Designing an antibody against a DUF2789 protein

The target was a DUF2789 domain-containing protein from Pseudomonadota. The site on it combined a helical surface with a neighboring stretch of short strands and loops.

Target sequence: MEMMSEQKLTVEQAYRAMFYFLEHEYELTKSDELGGMLGSLSWQIWEGGHGPADPAAWQDWQDAVQKALTTNENAAPPDKQ

Starting antibody Fv: VH: QVQLVQSGAEVKKPGASVKVSCKASGYTFLFYYIHWVRQAPGQGLEYMGWIFPYDGKTNYAQKFQGRVTMTRDTSISTVYMEVRRLRSDDTAVYYCATGYQNLGVWGQGTLVTVSS VL: DIVMTQSPSSLSASVGDRVTITCRASQNIDNYLHWYQHEPGKAPKLLIYAASNLQGGVTSRFSGSGSGTDFTLTISTLQPEDFATYYCLQDDSYPLTFGGGTKVDIK

All structures and binding outcomes here were computed, and none was tested in an experiment. Antibody residues carry H: for the heavy chain or L: for the light chain and are numbered sequentially along each. Target residues have no prefix.

In the starting model, the first heavy-chain loop lay against the helices around Phe19, Glu23 and Tyr26, while the third light-chain loop met the stretch from Ile45 to His50. Each round altered the best design so far, called the working design.

Round 1. H:F31W/L:S93D reduced predicted target engagement relative to the starting design. H:Phe31 had nestled among Phe19, Tyr26, Gly35, Leu38 and Gly39, and L:Ser93 had rested on Gly48. The variant could not be placed reliably on the target. Tryptophan may have been too bulky, or aspartate unwelcome near Glu47, but the two changes were not tested apart.

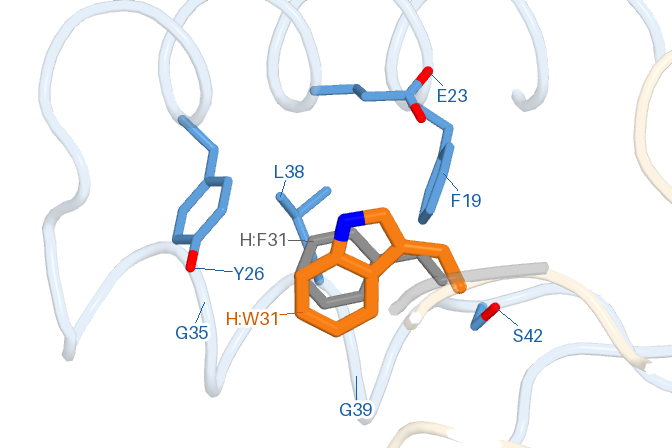
H:F31W among Phe19, Tyr26 and Leu38, with the old side chain in gray, the new one in orange and target residues in blue. In every panel, a dashed line is a polar contact in that particular model; the text counts only contacts that most of the models share.

Round 2. The H:Q101N/L:D92Y mutant was expected to bind more avidly, and it became the working design. Position H:101 made no lasting target contact before or after. L:Asp92 had hydrogen-bonded to His50, whereas the tyrosine only grazed Ile45 and Gly49. Removing a negative charge near an acidic target may have helped, though the contacts neither explained the gain nor showed which change produced it.

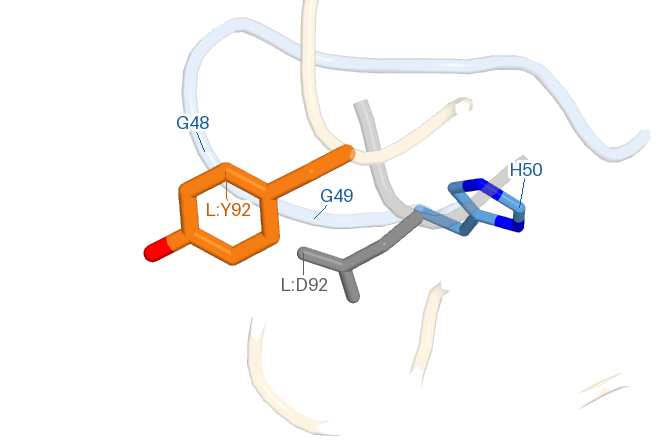
L:D92Y beside Gly48, Gly49 and His50.

Round 3. The computed effect of H:Y32N on binding was detrimental. The tyrosine had lain against Phe19 and Glu23 and hydrogen-bonded to the latter. With asparagine, the binding geometry became uncertain. A short amide probably could not replace both the ring's surface and the hydroxyl's reach, and the tyrosine stayed.

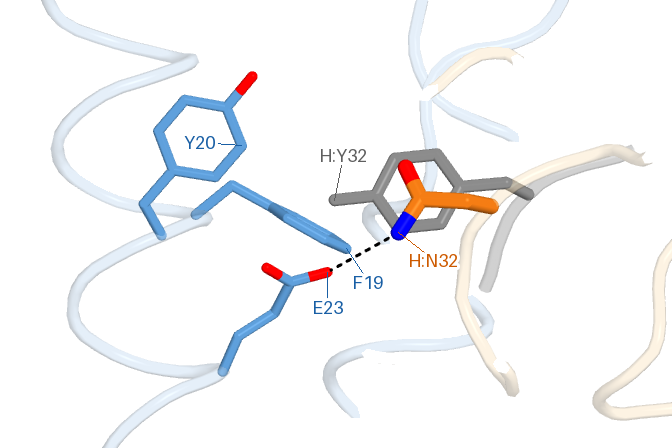
H:Y32N beside Phe19, Tyr20 and Glu23.

Round 4. The L:D91V variant was predicted to associate far less readily than the working design. L:Asp91 had pressed against Ile45, so a hydrophobic replacement might have seemed a natural fit, yet no dependable complex emerged. Branched valine may have disturbed the loop's shape; the Ile45 contact alone did not account for so large a loss.

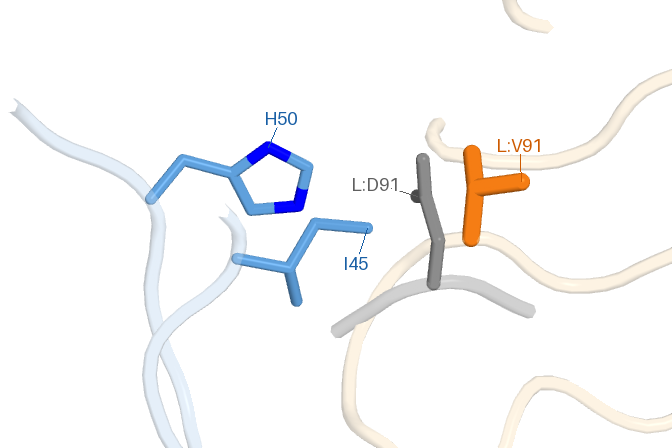
L:D91V near Ile45 and His50.

Round 5. H:F31I was strongly destabilizing for binding in the model. Besides fitting between the helices, H:Phe31 had made a hydrogen bond from its backbone to Ser42. The isoleucine variant had no trustworthy placement. Hydrophobicity alone was apparently not enough, perhaps because a flat ring suited the surface over Gly35 and Gly39 better than a branched chain.

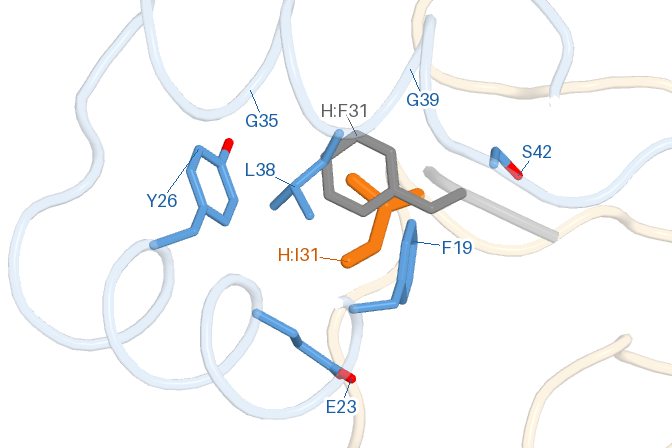
H:F31I among Phe19, Tyr26, Gly35, Leu38 and Gly39.

Round 6. L:Y32R lowered predicted engagement compared with the working design. Both side chains leaned on His50, and arginine added a salt bridge to Glu12. That charge pair may not have repaid the cost of ordering a flexible side chain and stripping away its water. The tyrosine was retained.

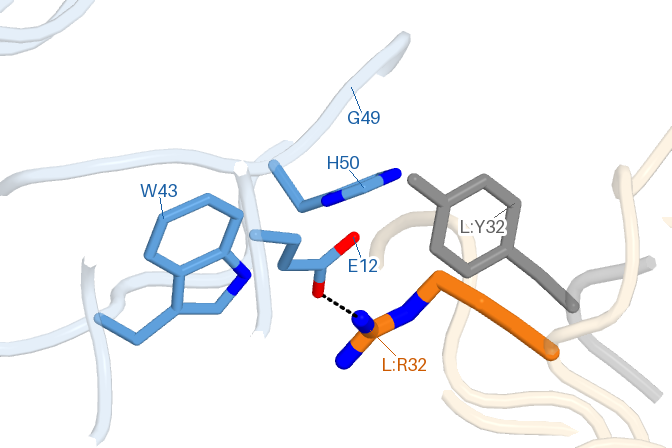
L:Y32R near Glu12, Trp43 and His50.

Round 7. The H:T28K mutant was expected to bind far less avidly than the working design. Threonine had sat against Glu23 and Glu27, with a hydrogen bond to Glu27. Lysine offered a complementary charge, but the model could not settle on a bound arrangement. Its long chain may have fitted poorly so close to the helix.

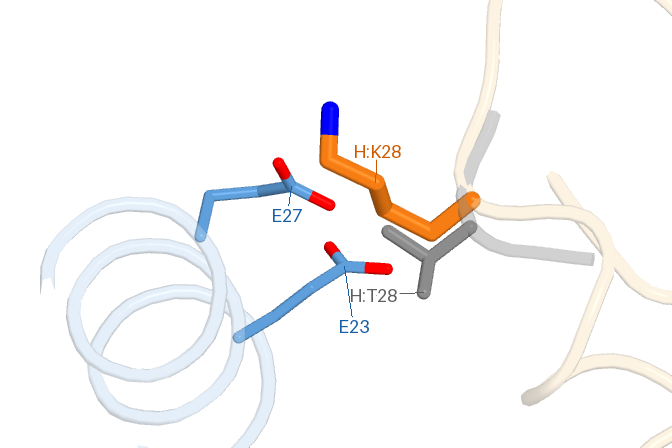
H:T28K beside Glu23 and Glu27.

Round 8. The predicted effect of L:Y94S was strongly favorable, and the change was carried forward. In the working design, the tyrosine had touched only Ile45. Serine contacted both Ile45 and Trp46, hydrogen-bonded to the Ile45 backbone, and restored a backbone-to-backbone bond with Trp46 seen in the starting model. Elsewhere, H:Phe52 gained contact with Gln44, while L:Asp91 lost contact with Ile45. The smaller side chain plausibly let the two backbones pair more comfortably.

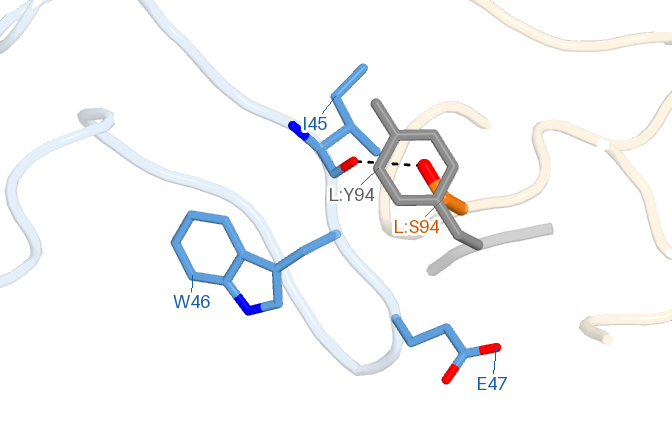
L:Y94S alongside Ile45, Trp46 and Glu47.

Round 9. The H:T28I variant was modeled as associating about as readily as the working design, and was not adopted. Isoleucine kept the contacts with Glu23, Tyr26 and Glu27 but gave up threonine's hydrogen bonds to both glutamates. H:Tyr54 also lost touch with Gly35. Set beside the lysine result, this suggested that a compact, branched shape mattered more here than hydrogen bonding.

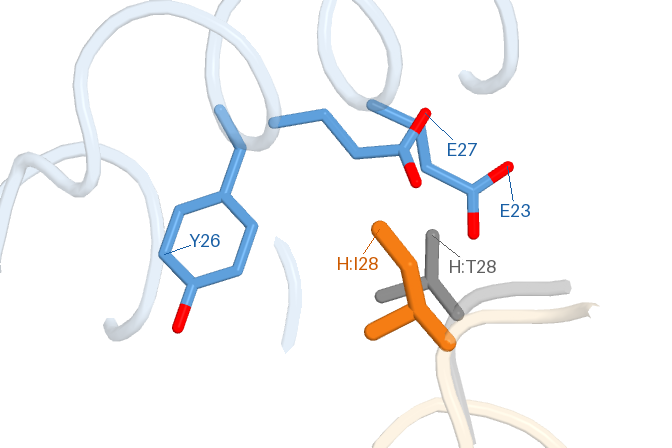
H:T28I beside Glu23, Tyr26 and Glu27.

Round 10. L:S93N came out roughly neutral for predicted binding, so serine stayed. Serine had rested against Gly48 and Gly49, whereas asparagine touched Glu47 and hydrogen-bonded to the Gly49 backbone. This looked like an even trade between two small polar residues along the target's loop.

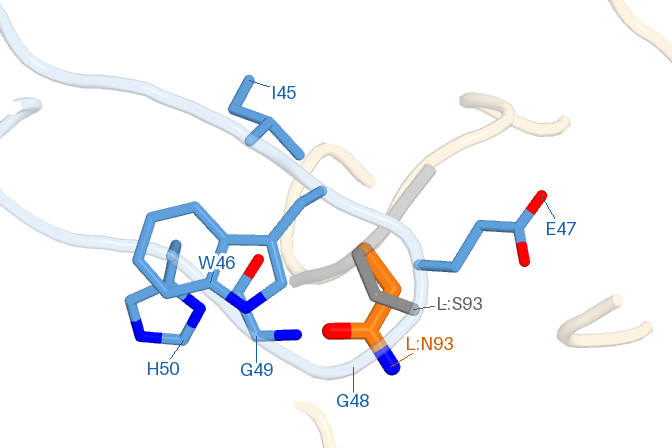
L:S93N alongside the stretch from Ile45 to His50.

Round 11. L:Y92I/L:L96Y sharply reduced computed engagement relative to the working design. By this stage L:Tyr92 lay against His50 and bonded to it through its own backbone, while L:Leu96 touched Ile45. The variant yielded no reliable bound structure. Losing the ring beside His50 or crowding Ile45 with a larger residue could each have been responsible.

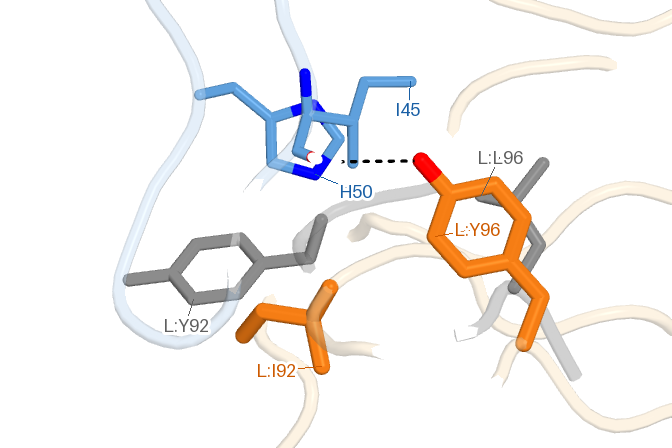
L:Y92I/L:L96Y with Ile45 and His50.

Round 12. The H:Y33N mutant was predicted to bind more avidly and became the new working design. Tyrosine had contacted Gln44 and Ile45, hydrogen-bonding to Gln44 and the Ile45 backbone. Asparagine kept only the Gln44 bond. H:Tyr54 also lost its Gly35 contact, and L:Ser94 its hydrogen bond to the Ile45 backbone. These losses did not explain the improvement, although the smaller residue may have relieved crowding along the strand.

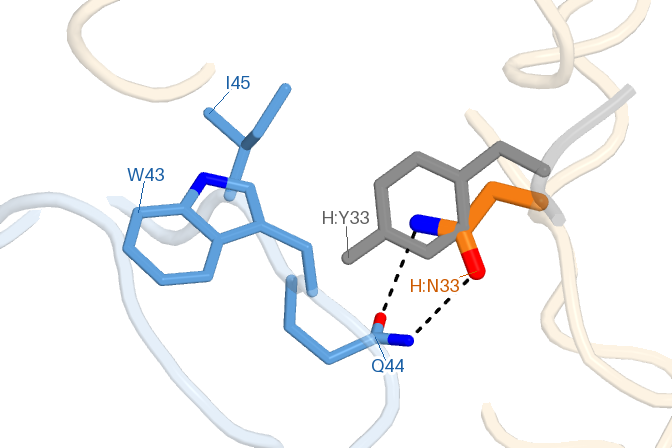
H:Y33N beside Trp43, Gln44 and Ile45.

Round 13. The modeled effect of H:N33Y/H:T58K on binding was unfavorable. The returning tyrosine restored the contacts lost in the previous round, while neither residue at H:58 consistently reached the target. Undoing the previous gain could have been enough to cause the decline, though a contribution from lysine could not be excluded.

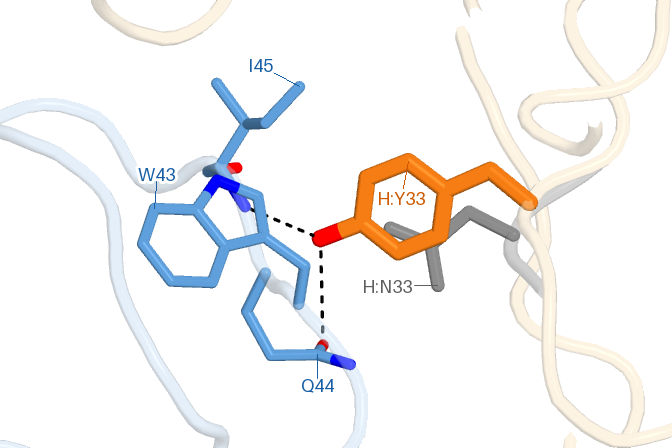
H:N33Y beside Trp43, Gln44 and Ile45.

Round 14. The H:L30G/H:F52N variant was expected to associate far less readily than the working design. Glycine lost leucine's faint contact with Tyr26, and asparagine only brushed Ser42 and Gln44, where phenylalanine had packed. The backbone bond from H:Phe31 to Ser42 also disappeared. New contacts from H:Tyr100 to Phe19 and Tyr20, and from H:Asn101 to Trp43, did not compensate. Lost aromatic packing, a loop loosened by glycine, or both may have been to blame.

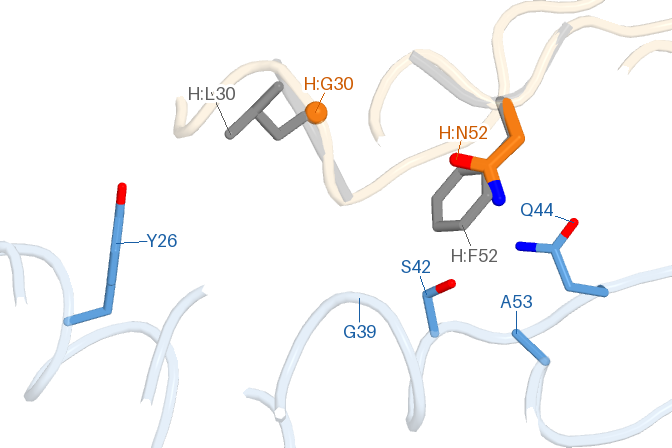
H:L30G/H:F52N with Tyr26, Gly39, Ser42 and Gln44.

Round 15. L:Y92H was essentially neutral for computed binding, and tyrosine was kept. Histidine preserved both the packing against His50 and the backbone hydrogen bond to it, suggesting that either flat ring could serve here.

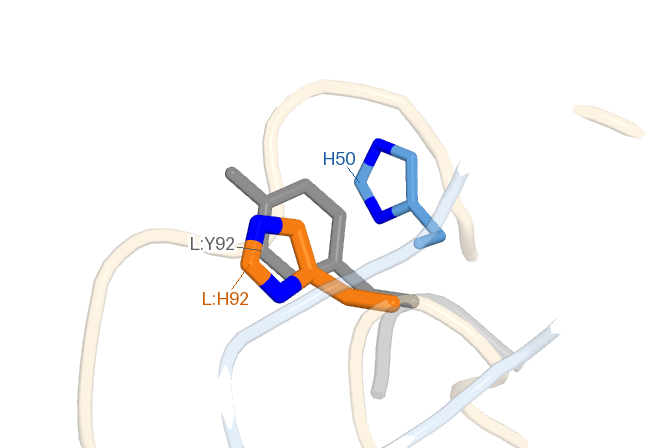
L:Y92H beside His50.

The best design overall came from round 12 and carried H:Y33N/H:Q101N/L:D92Y/L:Y94S. It was predicted to bind far better than the starting antibody, with a confidently modeled interface.

Final sequence: VH: QVQLVQSGAEVKKPGASVKVSCKASGYTFLFYNIHWVRQAPGQGLEYMGWIFPYDGKTNYAQKFQGRVTMTRDTSISTVYMEVRRLRSDDTAVYYCATGYNNLGVWGQGTLVTVSS VL: DIVMTQSPSSLSASVGDRVTITCRASQNIDNYLHWYQHEPGKAPKLLIYAASNLQGGVTSRFSGSGSGTDFTLTISTLQPEDFATYYCLQDYSSPLTFGGGTKVDIK

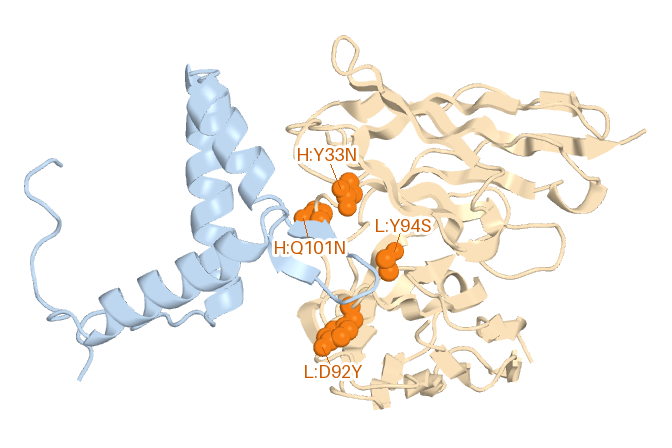
The final complex, with the target in pale blue, the antibody in pale orange and the side chains that differ from the start as orange spheres.

On the target's helices, the predictions favored phenylalanine at H:31, tyrosine at H:32 to reach Phe19 and Glu23, and a compact branched residue, threonine or isoleucine, at H:28. Along the strand they favored small polar side chains: asparagine at H:33 to bond with Gln44, and serine at L:94, whose backbone paired with Trp46. Around His50 they favored rings, with tyrosine at L:32 and tyrosine or histidine at L:92. Nearby L:93 accepted serine or asparagine. The final model also placed H:Phe52 against Ser42 and Gln44, and surrounded Ile45 with H:Trp50, L:Asp91 and L:Leu96.

The predictions argued against isoleucine at H:31, asparagine at H:32 and valine at L:91, and against long positive side chains at H:28 or L:32, despite the glutamates nearby. Tryptophan at H:31 and replacements of H:Leu30, H:Phe52 or L:Leu96 fared poorly too, though only paired changes tested them. Overall, the models appeared to favor side chains that fitted the local shape over those that simply added contacts or opposite charge.